Substitutions in an antibody Fv directed at a DUF3253 domain-containing protein

The target was a DUF3253 domain-containing protein from Alphaproteobacteria: MSETIEDLVFRLASERGLGKTICPTEAAKAAAEQRGEEDWHGRLSDVRAAAVRLARRGKLAVYRKGKPVDPNNFKGIYRIGLPAPDAADETEPEAEAVITDAERSDGGDD

The starting Fv, with heavy chain (HC) and light chain (LC) each numbered sequentially, was: VH: QVQLQESGPGLVKPSQTLSLTCSFSGFSLSTTGTGVGWIRQPSGKGLEWLAHIYYDDEKDYNPSLKSRLTISKDTSKNQVSLKITSVTAADTAVYFCARIAIGFLRLDSWGQGTLVTVSS VL: DIQMTQSTSSLSASVGDRVTITCRASQSILKSLNWYQQKPGKAVKLLIYWASILQSGVPSRFSGSGSGTDYTLTISSLQQEDFATYFCQQVHSVPWTFGQGTKLEIK

The two are predicted to dock like this:
Amino acid sequence: MSETIEDLVFRLASERGLGKTICPTEAAKAAAEQRGEEDWHGRLSDVRAAAVRLARRGKLAVYRKGKPVDPNNFKGIYRIGLPAPDAADETEPEAEAVITDAERSDGGDD
Amino acid sequence: QVQLQESGPGLVKPSQTLSLTCSFSGFSLSTTGTGVGWIRQPSGKGLEWLAHIYYDDEKDYNPSLKSRLTISKDTSKNQVSLKITSVTAADTAVYFCARIAIGFLRLDSWGQGTLVTVSS
Amino acid sequence: DIQMTQSTSSLSASVGDRVTITCRASQSILKSLNWYQQKPGKAVKLLIYWASILQSGVPSRFSGSGSGTDYTLTISSLQQEDFATYFCQQVHSVPWTFGQGTKLEIK
């Protein structure tokens, strides 16, 4: 009774935590290990498809060179991770860490 | 400024179809990862997620009501519609629409809600 | 389906108190948990997402924590305006489900 590759990718990225990423190779190796497979290379395409599906729904993001990319149109080396909080529709309120700047600058009311 | 507003019939007779419209501003359903969901709350009770629709027209329905629900969007009008067929008194509730935010899945902006009463 | 349980339906506290509201999932939800505040006559407000990330515009006295199945919302110093009902929600899997709510009454 194994996880789907999508569930595995989501779990690995979630366990890695905010602000960090996993590589497709480590996910492919984990998928192959769960299935008793010695060769993980065949799982790389499954991992990519899972990462794309997860990113389309905002559960994860695909990163290149530390920056999120369009999951529907990217090529080359990539990593997988939780979205950055600044991916919200507001002009990056979490990434600015200046959410309600007036409140923070006015006295640090926590 | 993200705003959502529900409109609906107020009163519906049993066995009829309930039609709801969510009109919104301050965002577009053309943005990747963006969506709109419907949630209801019977008087004095908790919140129940009903359905949602994403920018790419993918949909999810609460399986307990799936055969009765239809969600659709009109991106050019900034509207999302929900229909619930064959209503009963159990469908009496306040109905909310809310935006599904880009990034982490969350309902980060809600309408004020519209009361729908199902009564003979 | 994942059931969300808020074991306390009503809680009374005084202004200035530290208040903790709990939420338990029927299976691990990997921190895919949000907290909402509902006041009569007002739109529902998102407070916390991903178990612990504070939504833009929410006062810093609100915080969230937890992992796996057990999650908490904490208000570090209760204010008069915090009188409301609080709901947790899991977004790990469809159907998305809410806890039944905890009504916070301020004396």

All structures were computer models, and all effects on binding were predicted from them rather than measured.

Trial 1. Glutamate in place of HC Asp56, arginine in place of HC Gly103, asparagine in place of HC Arg106 and tryptophan in place of LC His92 were together predicted to diminish binding greatly. In the parent (the best design so far), HC Asp56 formed salt bridges with target Arg56 and Arg57, and LC His92 lay against target Phe10. The variant could not be placed reliably on the target, so no single cause could be identified.

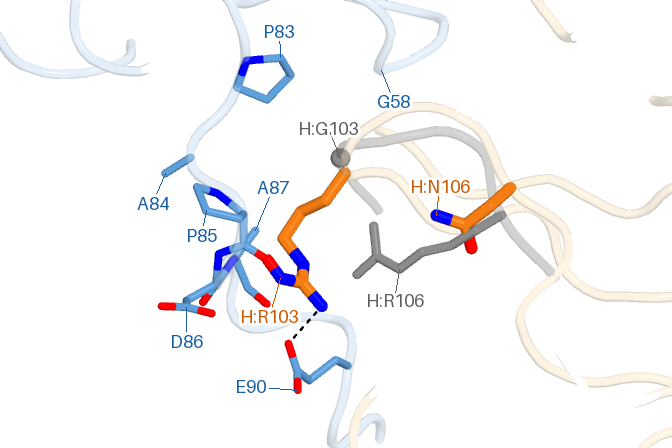
Arginine in place of HC Gly103 and asparagine in place of HC Arg106 (old side chains gray, new orange), with target Gly58, Pro83 and Asp86 (blue). Here and below, any dashes link polar atoms that lie close in one sampled model; the text counts only contacts that most of the models share.

Trial 2. With leucine in place of LC His92, the Fv was predicted to bind better and became the parent. Both residues rested on target Phe10 and hydrogen-bonded through their backbone to target Lys59. Since the partners were unchanged, the gain may reflect a nonpolar side chain suiting the phenyl ring better than a polar imidazole.

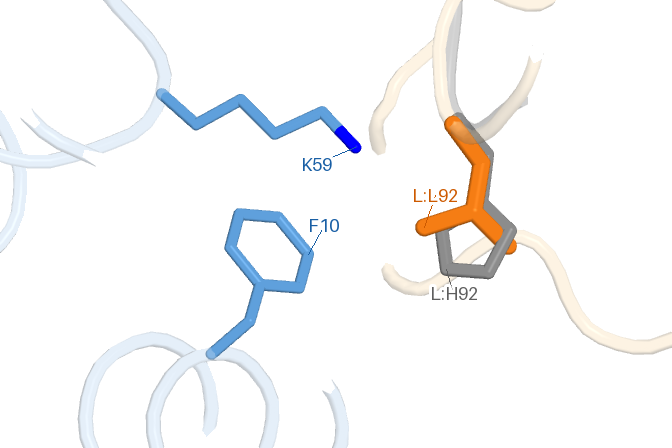
Leucine in place of LC His92, with target Phe10 and Lys59.

Trial 3. Aspartate in place of HC Tyr55, threonine in place of HC Glu58, methionine in place of HC Ile102 and tryptophan in place of HC Leu105 were predicted to be deleterious as a set. The Fv shifted, and HC Asp55 and Met102 found no stable partners. HC Trp105 gained a hydrogen bond to the backbone of target Arg57, but HC Thr58 only touched that arginine, where glutamate had formed a salt bridge. Losing the charge pair may have contributed.

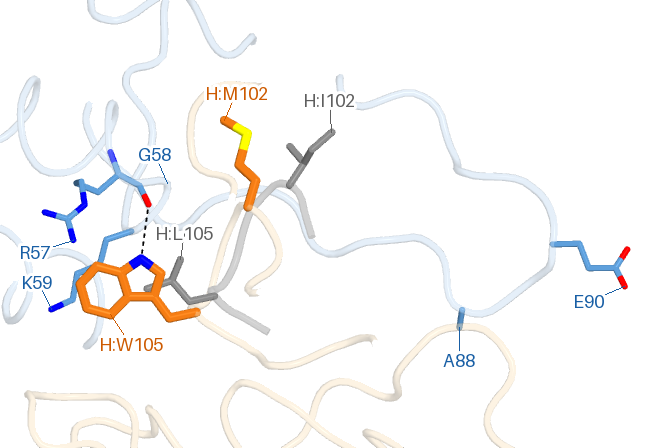
Tryptophan in place of HC Leu105 and methionine in place of HC Ile102, with target Arg57, Lys59 and Ala88.

Trial 4. Glycine in place of HC Ile102 was predicted to boost binding and was carried forward. Isoleucine had contacted target Ala88, whereas glycine only grazed target Gly58. The contacts did not explain the gain; possibly the loop settled more easily without a β-branched residue.

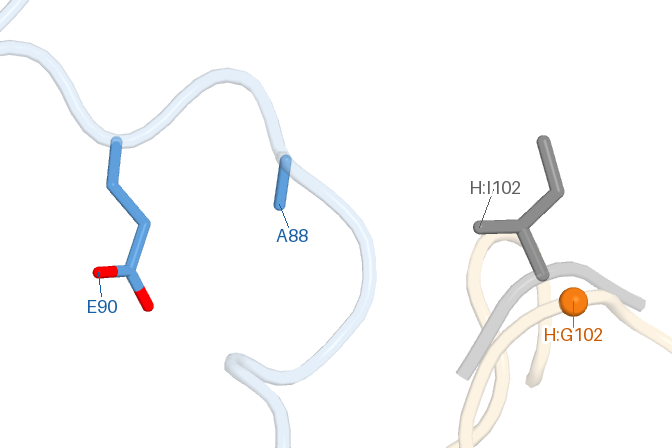
Glycine in place of HC Ile102, with target Ala88 and Glu90.

Trial 5. With glutamate in place of HC Tyr54, the modelled interface deteriorated sharply. Glutamate kept the contact with target Arg57 and added a salt bridge to it, but LC Tyr49 lost its hydrogen bond to the backbone of target Asp86. An aromatic ring may suit this arginine better than another carboxylate, which is costly to desolvate and would join the already acidic HC Asp56 and Glu58.

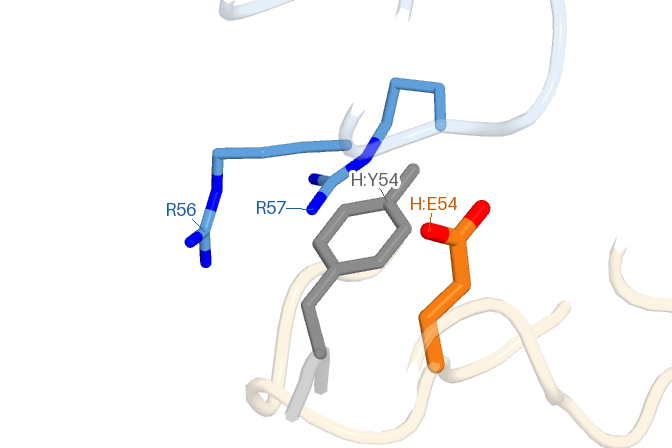
Glutamate in place of HC Tyr54, with target Arg56 and Arg57.

Trial 6. A variant with proline in place of LC Val94 was predicted to bind far worse. Valine had made no persistent contact with the target, and the variant gave no dependable binding geometry, so the contacts offered no explanation. A proline directly before LC Pro95 may have distorted the loop that presents LC Leu92.

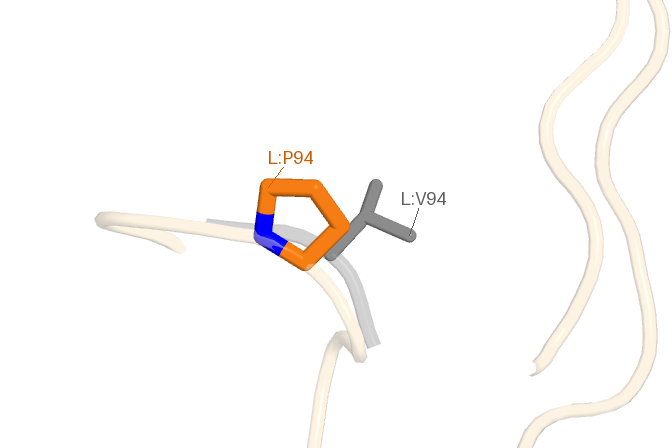
Proline in place of LC Val94, overlaid on the parent's pose, with no target residue near enough to draw.

Trial 7. Serine in place of LC Trp50 was predicted to be strongly deleterious. The indole had covered target Phe10, Ser14, Leu18 and Leu82, and without it the position of the Fv became uncertain. A small polar side chain presumably left this largely hydrophobic patch unfilled.

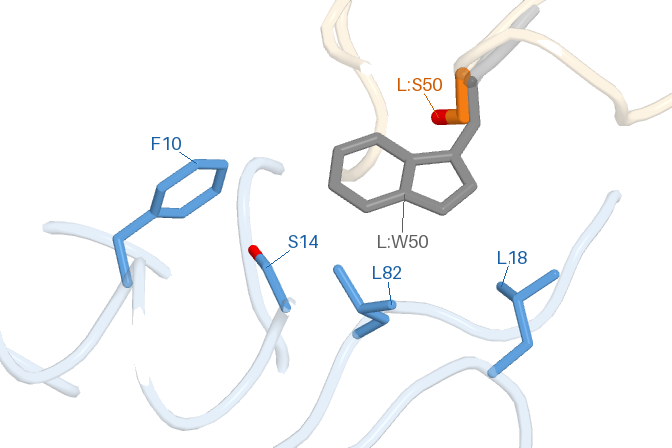
Serine in place of LC Trp50, overlaid on the parent's pose, with target Phe10, Ser14, Leu18 and Leu82.

Trial 8. Proline in place of HC Asp56 was predicted to diminish binding. Aspartate had paired with target Arg56 and Arg57, whereas proline engaged neither. A new salt bridge from HC Asp60 to target Arg57 apparently did not make up for the lost charge or for proline's constraint on the backbone.

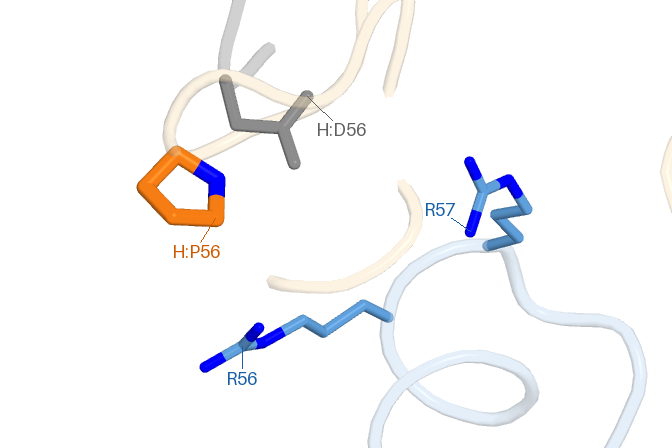
Proline in place of HC Asp56, with target Arg56 and Arg57.

Trial 9. Phenylalanine in place of HC Tyr55, aspartate in place of HC Glu58, asparagine in place of LC Leu30 and phenylalanine in place of LC Leu92 gave an Fv predicted to bind much worse. In the parent, the HC residues touched target Arg56 and Arg57, respectively, and both leucines met target Phe10. No trustworthy complex emerged for the variant. Disturbed packing around that phenylalanine was a plausible cause, but the substitutions were not separated.

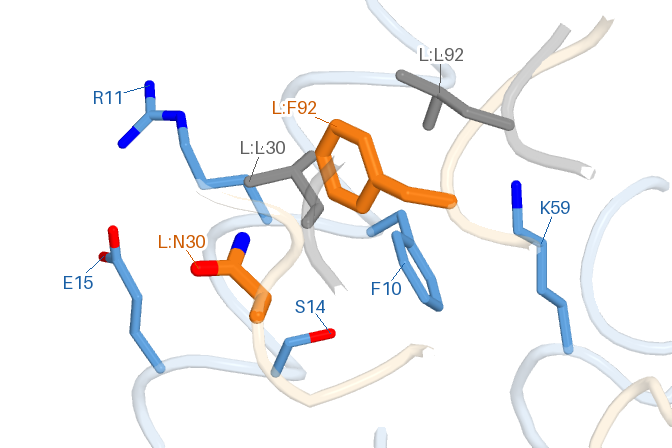
Asparagine in place of LC Leu30 and phenylalanine in place of LC Leu92, with target Phe10, Arg11 and Lys59.

Trial 10. With isoleucine in place of HC Thr32, phenylalanine in place of HC Tyr54, lysine in place of HC Gly102 and glutamine in place of HC Leu105, the modelled interface improved, and this variant became the parent. In a shifted pose, HC Ile32 kept the contact with target Pro71 but not Arg56, HC Phe54 stayed against target Arg57, and HC Lys102 merely brushed target Gly58 and Glu90. HC Gln105 remained on target Lys59 and added a hydrogen bond to the backbone of target Arg57. That bond, which a leucine side chain cannot make, may have helped, although the gain belonged to the whole set.

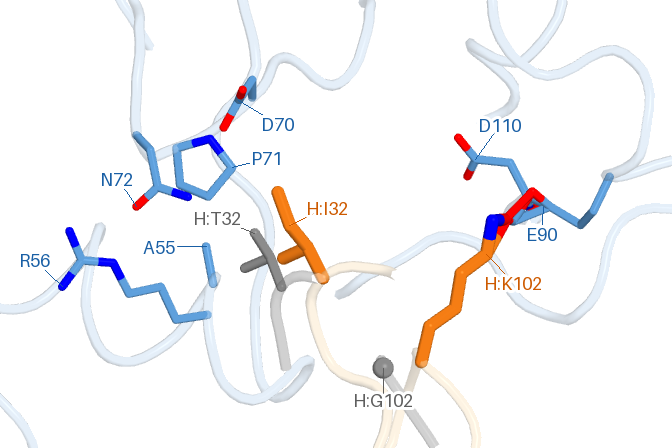
Isoleucine in place of HC Thr32 and lysine in place of HC Gly102, with target Arg56, Pro71 and Glu90.

Trial 11. Glycine in place of HC Lys102 was predicted to be neutral, and the parent kept lysine. The Fv moved, but both residues made only marginal contact with the target. This reversion suggested that the preceding gain came from among the other three substitutions.

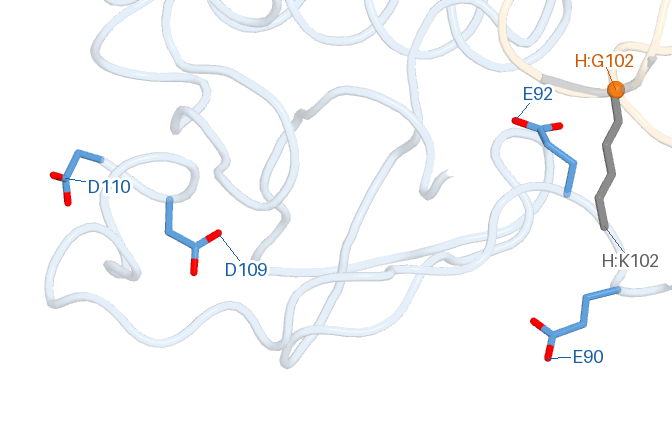
Glycine in place of HC Lys102, with target Glu90, Glu92, Asp109 and Asp110.

Trial 12. Glutamine in place of HC Tyr55 left predicted binding essentially unchanged and was not adopted. Tyrosine had only skimmed target Arg56 and Asn72, and glutamine made no lasting contact, so there was probably little to lose.

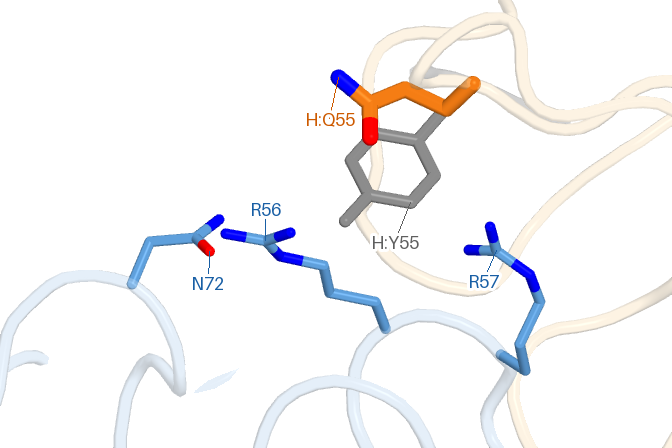
Glutamine in place of HC Tyr55, with target Arg56, Arg57 and Asn72.

Trial 13. Aspartate in place of the framework residue LC Tyr49 was predicted to diminish binding severely. The hydrogen bond to the backbone of target Asp86 disappeared, the Fv shifted, and LC Ile53 came away from target Pro85. Aspartate was probably too short to reach the backbone, and this acidic stretch of the target may also have repelled it.

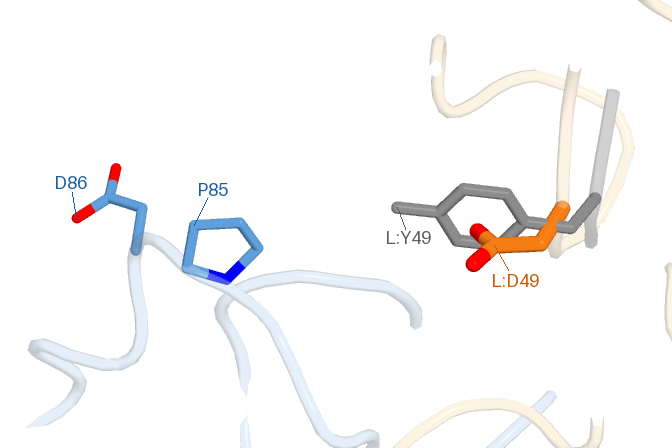
Aspartate in place of LC Tyr49, with target Pro85 and Asp86.

Trial 14. With valine in place of HC Phe54, tyrosine in place of HC Phe104, isoleucine in place of LC Ser32 and tyrosine in place of LC Gln55, the modelled interface deteriorated greatly. HC Tyr104 hydrogen-bonded to the backbone of target Pro83, and LC Ile32 settled against target Phe10. However, in the altered pose HC Val54 missed target Arg57, LC Leu30 left target Phe10, and HC Gln105 and LC Tyr49 lost their hydrogen bonds to the target backbone. These losses seemingly outweighed the new contacts.

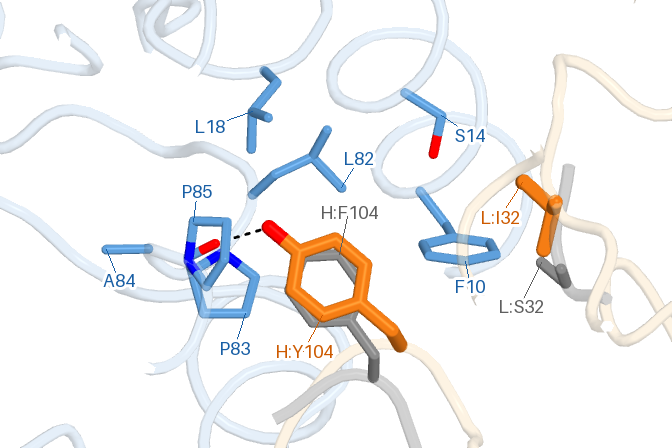
Tyrosine in place of HC Phe104 and isoleucine in place of LC Ser32, with target Phe10, Leu18, Pro83 and Pro85.

Trial 15. An Fv with aspartate in place of HC Phe54, asparagine in place of both HC Tyr55 and HC Lys102, and leucine in place of HC Phe104 was predicted to bind worse. HC Asp54 paired with target Arg57, both asparagines hydrogen-bonded to the target backbone, and HC Leu104 met target Leu18, Leu82 and Pro85. Yet the repositioned Fv lost the links from HC Ile32, Gly33 and Glu58 to target Pro71, Arg56 and Arg57, respectively. The new polar contacts may simply have displaced existing ones.

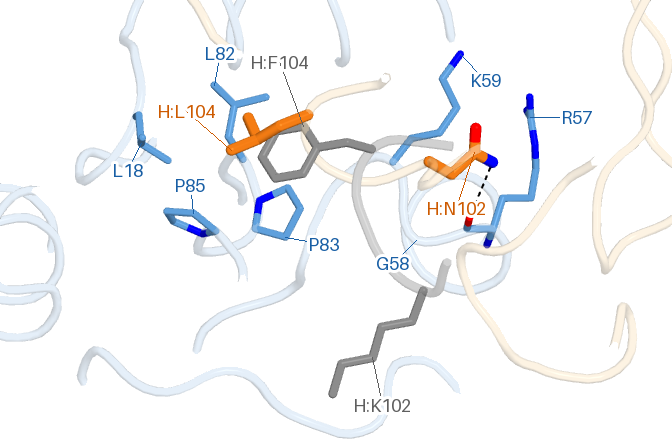
Leucine in place of HC Phe104 and asparagine in place of HC Lys102, with target Leu18, Arg57, Lys59 and Leu82.

The best design overall was that of trial 10, which had a confidently modelled interface and was predicted to bind far better than the starting Fv. It carried HC Ile32, Phe54, Lys102 and Gln105, together with LC Leu92: VH: QVQLQESGPGLVKPSQTLSLTCSFSGFSLSTIGTGVGWIRQPSGKGLEWLAHIFYDDEKDYNPSLKSRLTISKDTSKNQVSLKITSVTAADTAVYFCARIAKGFQRLDSWGQGTLVTVSS VL: DIQMTQSTSSLSASVGDRVTITCRASQSILKSLNWYQQKPGKAVKLLIYWASILQSGVPSRFSGSGSGTDYTLTISSLQQEDFATYFCQQVLSVPWTFGQGTKLEIK

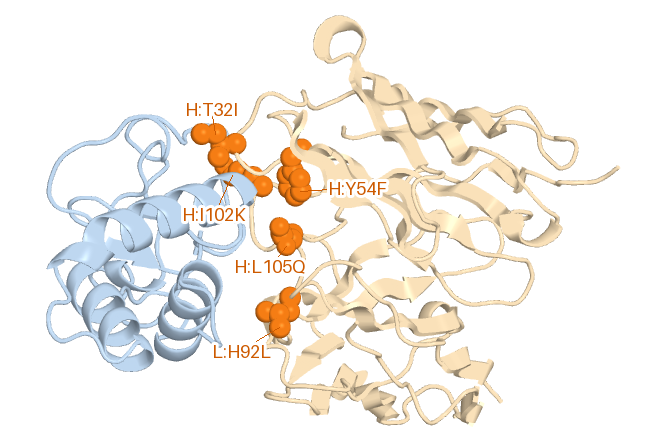
The final complex, with the target pale blue, the Fv pale orange and side chains differing from the start as orange spheres.

The predictions favored nonpolar cover for target Phe10, Leu18 and Leu82, provided by the large ring of LC Trp50 together with LC Leu30, LC Ile53, LC Leu92 and HC Phe104. Of these, only LC positions 50 and 92 were tested singly, preferring tryptophan to serine and leucine to histidine. At LC position 49, a tyrosine reaching the backbone of target Asp86 was favored.

Around target Arg56 and Arg57, the models preferred an aromatic ring at HC position 54 with acidic residues nearby: HC Glu58, which formed a salt bridge in the final complex, and HC Asp56, which did so in earlier parents. HC Gly33, Phe104 and Gln105 hydrogen-bonded to the target backbone from Arg56 to Gly58, while HC Ile32 met target Pro71 and HC Arg106 paired with target Asp86, although their individual contributions were not isolated. HC position 55 tolerated glutamine, and HC position 102 accepted glycine or lysine.

The predictions disfavored an acid at HC position 54 or LC position 49, a small polar residue at LC position 50, isoleucine at HC position 102, and proline at HC position 56 or LC position 94. They generally favored preserving the aromatic packing and backbone hydrogen bonds over trading them for new polar contacts.